Designing a minibinder against a Streptomyces anti-sigma factor antagonist

A phenylalanine at the end of a helix, flanked by a leucine and a tryptophan, stood out in the binding site on this target, an anti-sigma factor antagonist from Streptomyces. Together with a nearby methionine, these residues formed a hydrophobic patch with charged groups around its rim.

Target sequence: MDTGRRRPGRKREDDVNDPHEGHARADEATPRNTRLSICPLTDRAGVEVAGEICLPTHEAWEQALERVAQRQHGAYYFELSALTFIDMAGATALAMTAQGLHGGQRFVLECPPPALRRLLELFWPDLSVIEVAAS

Starting minibinder, 71 residues: PLPYFEAFRDPEGFRENRGPGIRELREYAARDPRLAAALNRIAERLRSLPPEEHERRRPDFVMAIEDVLAQ

Here is the predicted structure of the unmutated complex.
């Protein structure tokens, strides 16, 4: 039965694909806000994040973080070269998610914006489960 | 200096909701747990740093507070 398939053209709000299972196409968690795009990476466990993390996009950001925190062992990658803005609340959500990681889990940030880097250094200087990848 | 930055440096006033601005900050934070978490981290971090670090890092703290309040 095809009850688990996506409805064409109408069910965009219910696209809740996992980064690792969206093989046919990169799915966004929701198309409700194009100001933030979060797409699964194809070559490693992680996501590419593009756009702005700010009040209108905080819910989408938190949903992506919640899915990560529930399932991964080992490194989870955030490719951030297209992230153009992140506010204090967005950085706090990332850090608090990282603080809840279990042993063996860690976050690896690739190309984090300088603002995010400063917030992590200032407010979470000892949070070693977040690594910044060598550039 | 911003009055909110000085309010966060006074942990007794912050906990007791005293002083101008603190009540408004806590009322905004009560509406949105994301803002509350961010403000609490700012306050916690300031309390953990010696006063000379407050002055050295004032621009970063002011920016973070303003960022939360611009929501």
């Amino acid at each position: 039965m095809d009850t688990g398939r996506r409805r064409p053209g109408r069910k965009r709000e219910d696209d809740v694909n996992d980064p690792h299972e969206g093989h046919a196409r990169a799915d966004e968690a929701t198309p409700r806000n194009t100001r933030l795009s979060i797409c699964p990476l194809t070559d490693r466990a992680g996501v590419e994040v593009a756009g702005e993390i700010c009040l209108p996009t905080h819910e989408a950001w938190e949903q992506a973080l919640e899915r990560v925190a529930q399932r991964q062992h080992g490194a989870y990658y955030f490719e951030l070269s297209a992230l153009t803005f992140i506010d204090m609340a967005g950085a706090t959500a990332l850090a608090m998610t990282a603080q809840g990681l279990h042993g063996g889990q860690r976050f690896v940030l690739e190309c984090p914006p300088p603002a995010l880097r400063r917030l992590l250094e200032l407010f979470w200087p000892d949070l070693s489960v977040i690594e910044v990848a060598a550039s | 200096p911003l009055p909110y930055f000085e309010a966060f440096r006074d942990p007794e006033g912050f906990r007791e909701n005293r002083g101008p601005g603190i009540r408004e900050l806590r009322e905004y934070a009560a509406r949105d747990p994301r803002l509350a978490a961010a403000l609490n981290r700012i306050a916690e971090r300031l309390r953990s740093l010696p006063p000379e670090e407050h002055e050295r890092r004032r621009p970063d703290f002011v920016m973070a507070i303003e960022d939360v309040l611009a929501q």

All structures and binding outcomes here were computed, and none was measured.

The starting binder faced the target with its third and fourth helices. Its Arg41, Ile42, Arg45, Phe61 and Ala64 surrounded the target's Phe123, while its Ala38, Ile42, Ala64 and Val68 lay against the target's Met88. Every replacement below was made in the binder, starting from the best design so far, which I call the baseline.

The first design changed Arg23 to Glu and Ala37 to Pro, and predicted affinity increased. Position 23, in helix 2, had no lasting target contact in either form. In helix 3, Ala37 had only grazed the target's Thr92 and Met96, whereas proline rested against Met96, a plausible match between a nonpolar ring and a flexible hydrophobic side chain. Elsewhere, binder Arg57 gained a salt bridge to target Glu121, while binder Arg34 lost its contacts with target His58 and Glu62, including a salt bridge. Neither replacement was tested alone, and both entered the baseline.

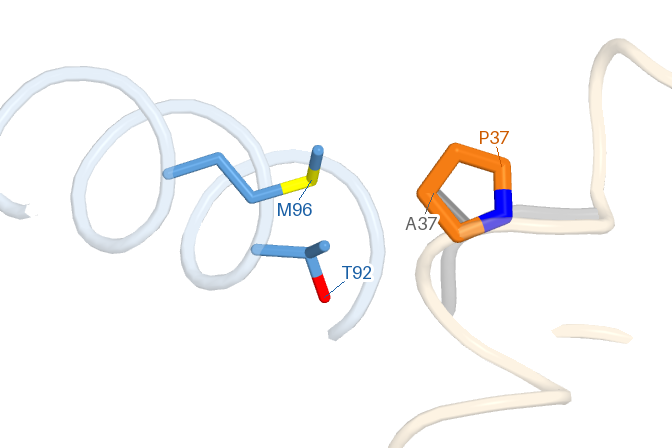
Ala37 to Pro beside target Thr92 and Met96, with the old side chain in gray, the new one in orange and target residues in blue. Only one of the repeated predictions is pictured each time, with dashes for its possible hydrogen bonds; the text follows the consensus of the predictions, so the two can differ.

Changing Arg41 to Tyr and Ile42 to Leu, both in helix 3, was predicted to weaken binding greatly. Arg41 had lain along the target's Phe123 and Trp124 and hydrogen-bonded to the Phe123 backbone, while Ile42 had spanned target Met88 and Phe123. The variant could not be placed reliably, so its contacts were unknown. Tyrosine may have lacked arginine's flexible reach to the backbone, or leucine's different branching may have spoiled the fit.

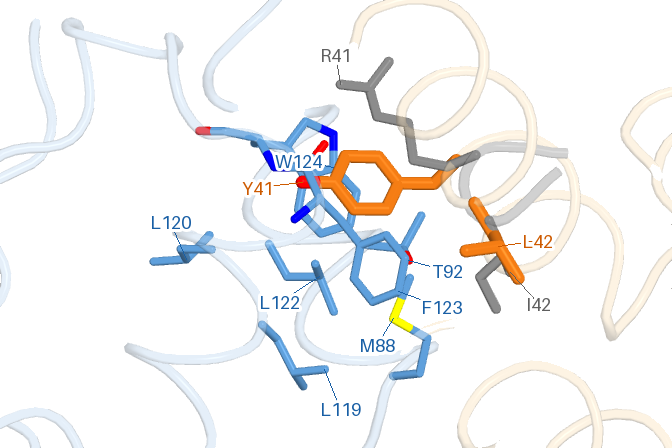
Arg41 to Tyr and Ile42 to Leu, overlaid on the baseline pose, with target Met88, Phe123 and Trp124.

With Arg34 to Met and Arg41 to Trp, the predicted effect was strongly negative. Arg34, in a loop, by then only brushed the target's Leu55, so the loss of Arg41 seemed the likelier cause. No dependable binding arrangement emerged, and an aromatic side chain facing the target's aromatic pair did not rescue the design.

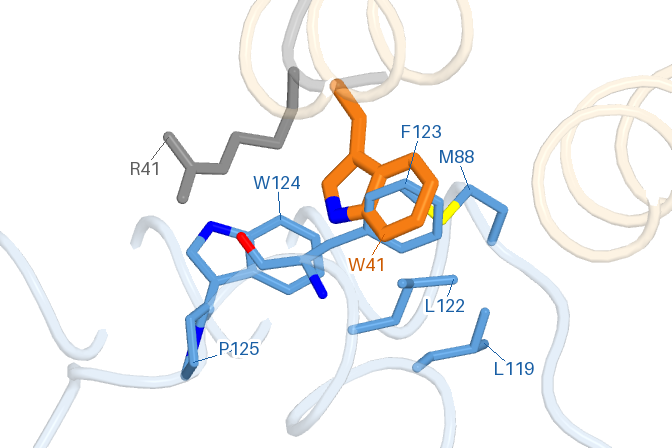
Arg41 to Trp, overlaid on the baseline pose, with target Phe123, Trp124 and Pro125.

The next design combined Ile22 to Val with Tyr28 to Arg, and predicted affinity decreased. Both positions sat in helix 2 and made no consistent contact with the target before or after. The contacts did not explain the result, though an effect on the binder's own packing was possible.

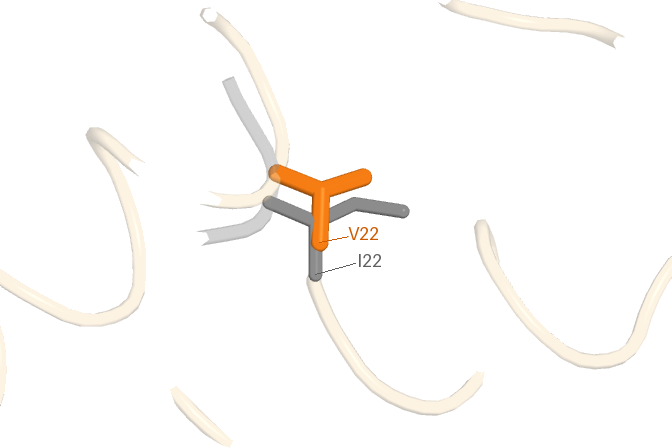
Ile22 to Val, with no target residue near enough to draw.

Phe61 to Ser together with Gln71 to His was expected to hurt badly. Phe61, in helix 4, had pressed against the target's Leu122 and Phe123, while the terminal Gln71 only skimmed the target's surface. The variant had no trustworthy placement. Trading a large hydrophobic ring for a small polar group probably left that part of the patch poorly covered, although the histidine could have contributed.

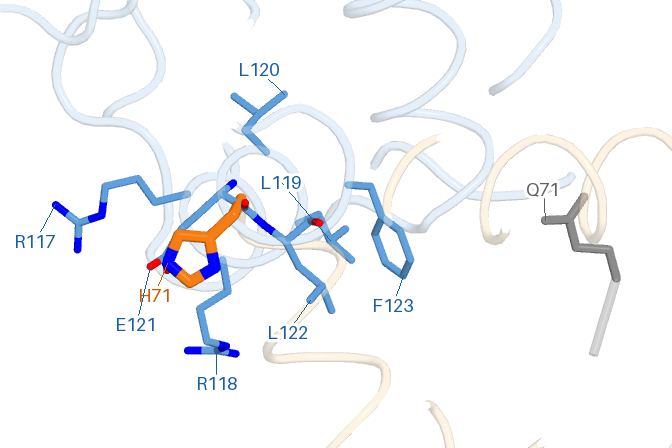
Gln71 to His, overlaid on the baseline pose, with the target stretch from Arg117 to Phe123.

A design carrying Ile42 to Glu and Arg45 to Lys lowered predicted affinity sharply. Arg45, in helix 3, had donated a hydrogen bond to the backbone of target Leu122 and leaned on target Phe123 and Pro125. Lysine kept the charge but lacked arginine's flat, multi-donor head, and glutamate brought a charge to where Ile42 had met target Met88 and Phe123. Either could have been costly, and there was no reliable complex to inspect.

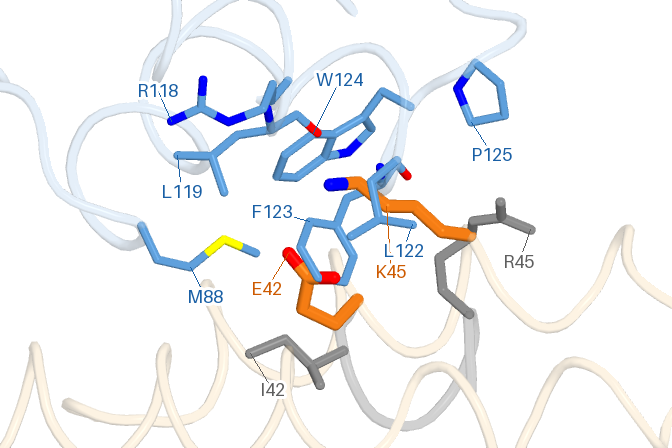
Ile42 to Glu and Arg45 to Lys, overlaid on the baseline pose, with target Met88, Leu122, Phe123 and Pro125.

Ala38 to Gln, Arg56 to Glu and Asp67 to Ser were jointly predicted to weaken binding by a large margin. Ala38 had made only glancing contacts, whereas glutamine reached the target's Thr92 and Met96 and hydrogen-bonded to its Gln99 and Trp124. However, the binder shifted. In helix 4, Ser67 kept neither the aspartate's contact with target Asp87 nor its hydrogen bond to the backbone of target Met88. Binder Arg57 lost its salt bridge, and binder Phe61 came away from target Phe123. Position 56 stayed out of the interface. The new contacts apparently could not pay for those given up.

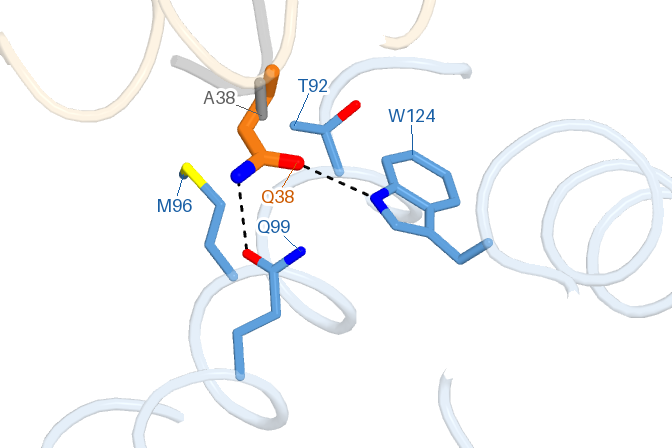
Ala38 to Gln with target Thr92, Met96, Gln99 and Trp124, the earlier binder overlaid on the new pose.

For Phe8 to Leu, Ala38 to Ser and Met63 to Ala, the predicted effect was positive. Where alanine had lightly touched target Met88, Ala89 and Thr92, serine settled against Met88 and hydrogen-bonded to Thr92. Its hydroxyl plausibly supplied a polar partner without demanding much room. Positions 8 and 63, in helices 1 and 4, had no persistent target contacts, but indirect effects could not be excluded. All three replacements were carried forward.

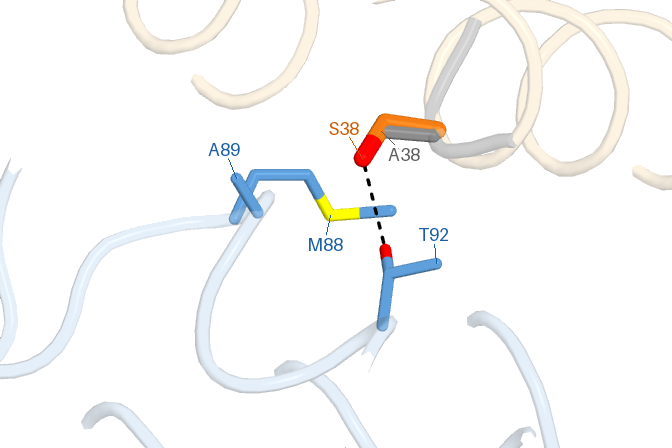
Ala38 to Ser with target Met88, Ala89 and Thr92.

Ala36 to Ser with Asp67 to Glu left predicted affinity about the same. Position 36, in helix 3, did not engage the target. Glu67 preserved the hydrogen bond to the backbone of target Met88 and avoided the close approach of like charges at target Asp87, but no longer nestled against Met88. Those changes may have cancelled, and the baseline was kept.

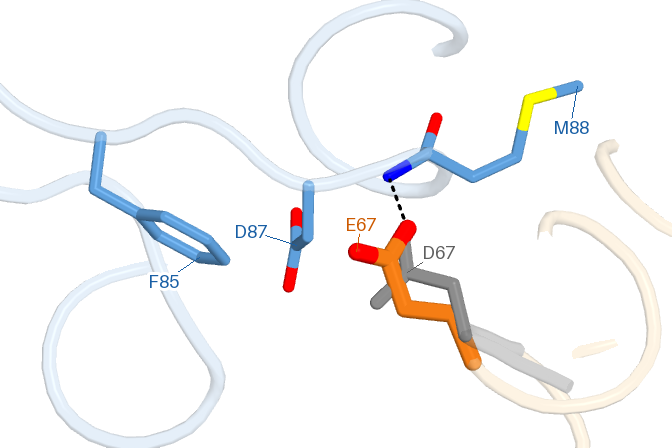
Asp67 to Glu with target Phe85, Asp87 and Met88.

Near the binder's C terminus, Val68 to Thr and Gln71 to Ser had an essentially neutral predicted effect. Threonine made looser contact with target Met88 than valine had, and serine gave up the glutamine's hydrogen bond to target Asp87. This end of the interface therefore appeared fairly tolerant. Neither replacement was retained.

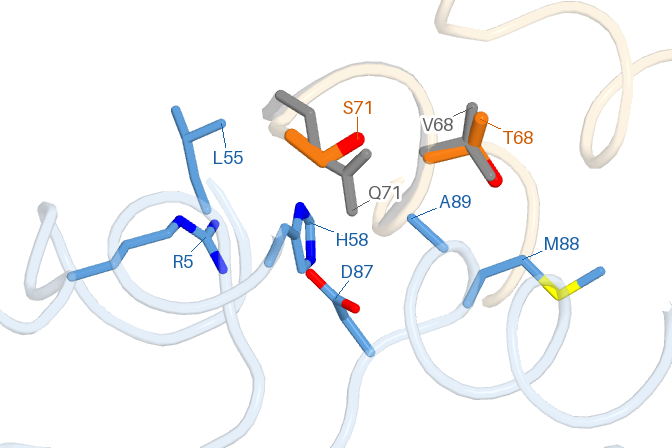
Val68 to Thr and Gln71 to Ser with target Leu55, His58, Asp87 and Met88, the earlier binder overlaid on the new pose.

Predicted affinity fell steeply with Arg45 to Phe and Phe61 to Val. Phe45 only brushed target Leu122, and its ring could not replace the arginine's hydrogen bond to that backbone. Val61 had no steady hold on target Leu122 or Phe123. The binder moved, also separating its Ser38 from target Met88 and breaking the bond from its Gln71 to target Asp87. A ring added at one position apparently did not make up for a ring removed at the other.

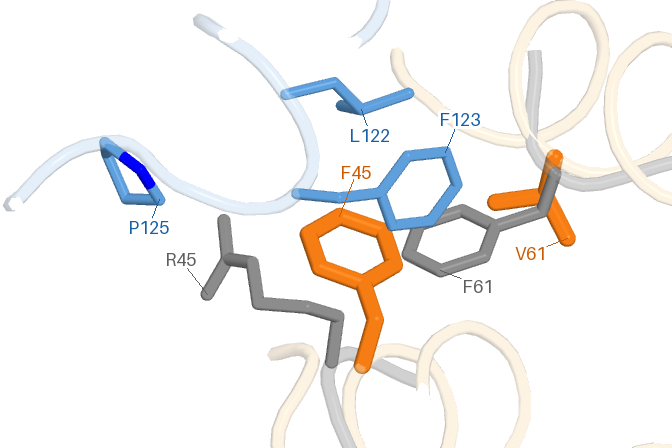
Arg45 to Phe and Phe61 to Val with target Leu122, Phe123 and Pro125.

Asp60 to Tyr and Ala64 to Leu, both in helix 4, were expected to hurt severely. Asp60 had rested on target Leu122 and Ala64 on target Phe123, and the variant found no convincing position on the target. Both replacements added bulk, so crowding was a reasonable guess. An alanine that already touches its partner often leaves little space for anything larger.

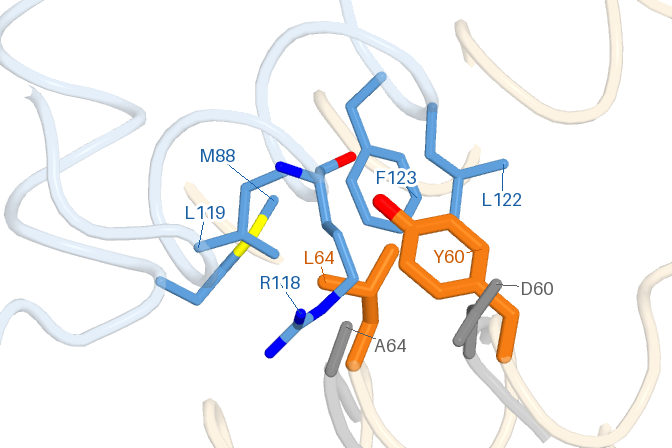
Asp60 to Tyr and Ala64 to Leu, overlaid on the baseline pose, with target Met88, Arg118, Leu122 and Phe123.

Pro20 to Glu in helix 2 and His54 to Glu in helix 4 were predicted to strengthen binding. Neither position had a stable target contact before or after, and binder Gln71 lost its hydrogen bond to target Asp87, so the contacts gave no clear explanation. Removing a proline may have steadied helix 2, or the added negative charge may have suited the target's arginines at a distance. Both replacements joined the baseline.

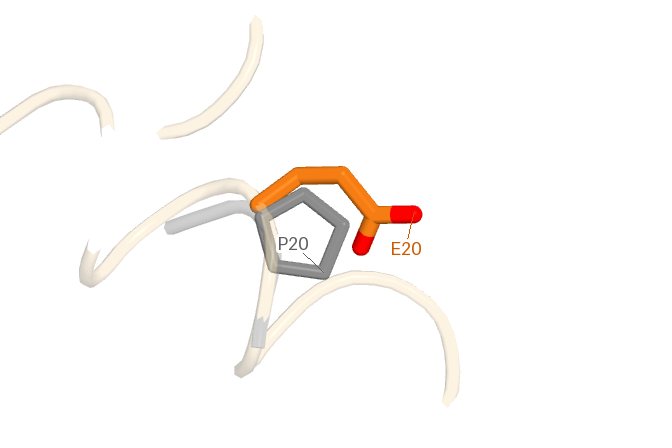
Pro20 to Glu, with no target residue near enough to draw.

The combination of Arg41 to Asn, Ile42 to Glu and Val68 to Ile had a large negative predicted effect. All three original residues had touched the hydrophobic patch, and the variant's placement was too uncertain to read. Asparagine was probably too short to do the arginine's job at target Phe123 and Trp124, and glutamate again brought charge to a nonpolar spot. Isoleucine at 68 was chemically the mildest change, but its share was unknown.

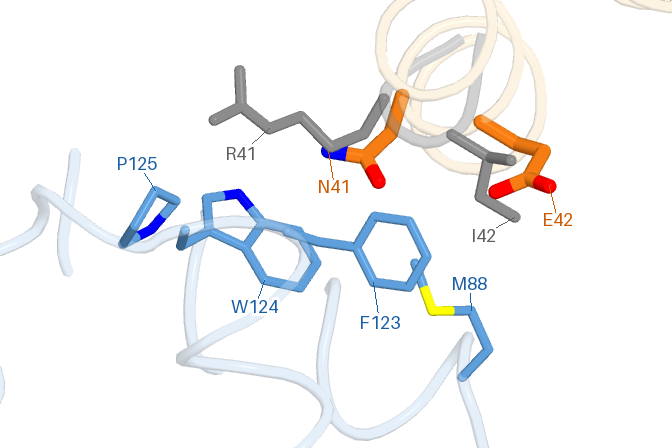
Arg41 to Asn and Ile42 to Glu, overlaid on the baseline pose, with target Met88, Phe123 and Trp124.

With Ser38 to Leu and Arg41 to Leu, predicted affinity decreased greatly. Leu38 lay against target Ala89 and Thr92 but lost the serine's hydrogen bond and its contact with target Met88. Leu41 still met target Trp124 but neither touched nor bonded to Phe123, and binder Pro37 left target Met96. This suggested that hydrophobic contact alone was a poor substitute for the hydrogen bonds along helix 3.

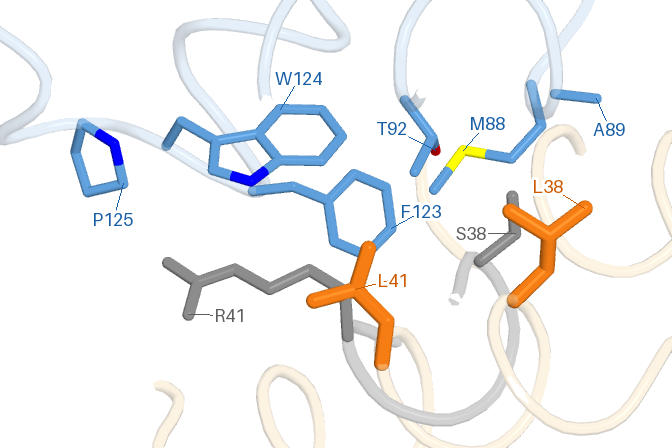
Ser38 to Leu and Arg41 to Leu with target Met88, Ala89, Thr92, Phe123 and Trp124.

Pairing Arg45 to Phe with Asp67 to Glu was predicted to weaken binding substantially. Phe45 touched target Phe123 but lacked the hydrogen bond to the Leu122 backbone. The binder shifted, and Glu67 ended up without a regular partner. Since Asp67 to Glu had been tolerated in an earlier design, suspicion fell mainly on the loss of Arg45.

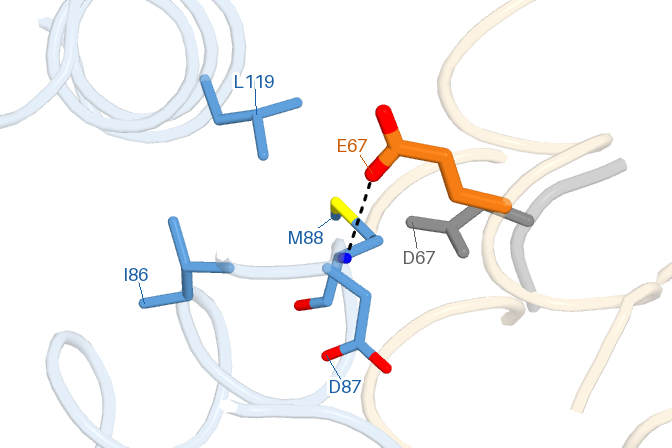
Asp67 to Glu with target Ile86, Asp87, Met88 and Leu119.

Asp60 to Gln alongside Asp67 to Glu was expected to make little difference. In this baseline, Asp60 formed a salt bridge with target Arg118 and sat against target Leu122, whereas glutamine merely grazed both. Glu67 kept the hydrogen bond to the backbone of target Met88. The salt bridge thus seemed dispensable in this setting, and the baseline stayed as it was.

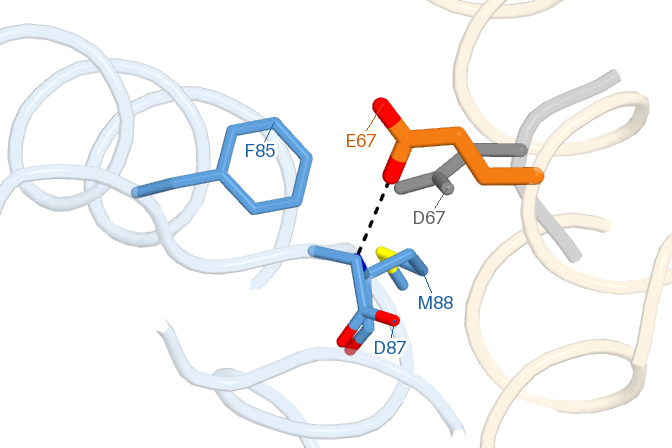
Asp67 to Glu beside target Phe85, Asp87 and Met88.

Ser38 to His and Arg45 to Thr produced a large drop in predicted affinity. Histidine contacted target Ala89 and Thr92 without the serine's hydrogen bond. Threonine still touched target Phe123 but reached neither Pro125 nor the Leu122 backbone. The result fitted a preference for a small residue at 38 and a long donor at 45, without separating the two.

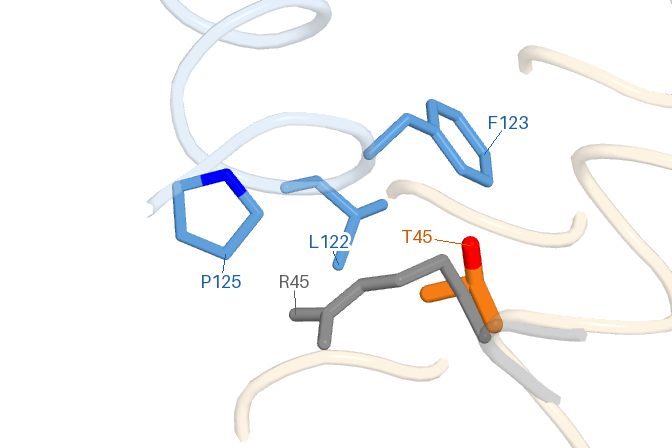
Arg45 to Thr with target Leu122, Phe123 and Pro125.

For Glu24 to Asp, Tyr28 to Arg and Pro37 to Ala, the predicted effect was strongly negative. Of the three original residues, only Pro37 had a steady target contact, with Met96, and the variant could not be positioned with confidence. Losing that contact may have mattered, but the starting design had formed a modelled interface with Ala37. Tyr28 to Arg had also appeared in an earlier unfavorable design, so a disturbance of helix 2 was another possibility.

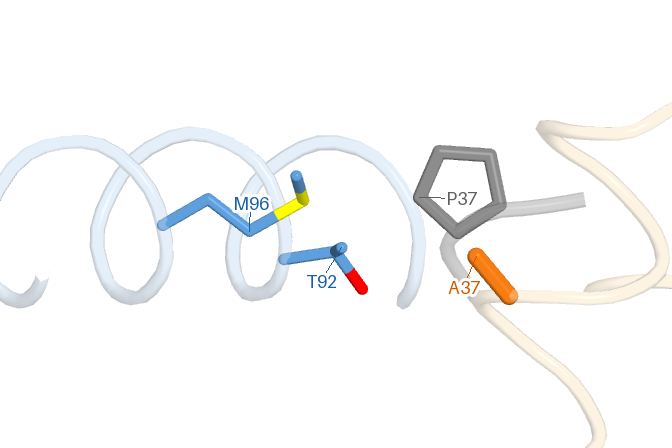
Pro37 to Ala, overlaid on the baseline pose, with target Thr92 and Met96.

The best design overall was the baseline formed when Pro20 to Glu and His54 to Glu were added to Arg23 to Glu, Ala37 to Pro, Phe8 to Leu, Ala38 to Ser and Met63 to Ala. It was predicted to bind far better than the start, with a confidently modelled interface.

Final sequence: PLPYFEALRDPEGFRENRGEGIEELREYAARDPRLAPSLNRIAERLRSLPPEEEERRRPDFVAAIEDVLAQ

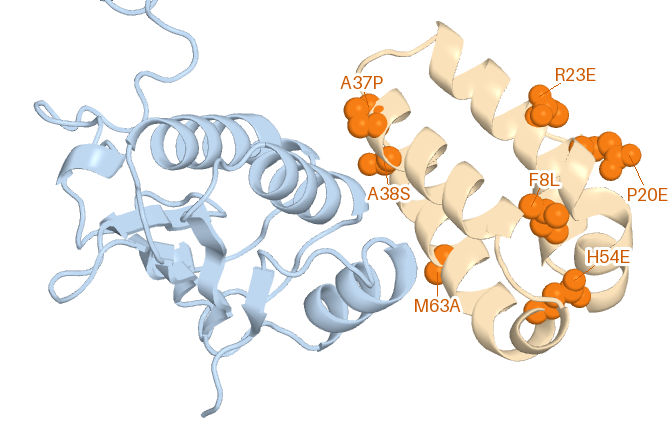
The whole final complex, with the target in pale blue, the binder in pale orange and side chains that differ from the start as orange spheres.

Taken together, the predictions favored a binder that covered the target's Met88, Leu122 and Phe123 with closely fitting nonpolar side chains: isoleucine at 42, a large ring at 61 and a small alanine at 64. Around that core they favored hydrogen bonds to the target's backbone, from binder Arg41 to Phe123, from binder Arg45 to Leu122, and from an aspartate or glutamate at 67 to Met88. Compact residues suited binder positions 37 and 38, with proline against target Met96 and serine bonded to target Thr92.

Binder positions 60, 68 and 71 tolerated modest polar replacements. The predictions disfavored designs that replaced either Arg41 or Arg45, put a charge at 42, shrank 61, added bulk at 38 or at 60 and 64 together, or placed arginine at 28. Because the replacements always came in groups, each of these preferences remained an inference from combined changes.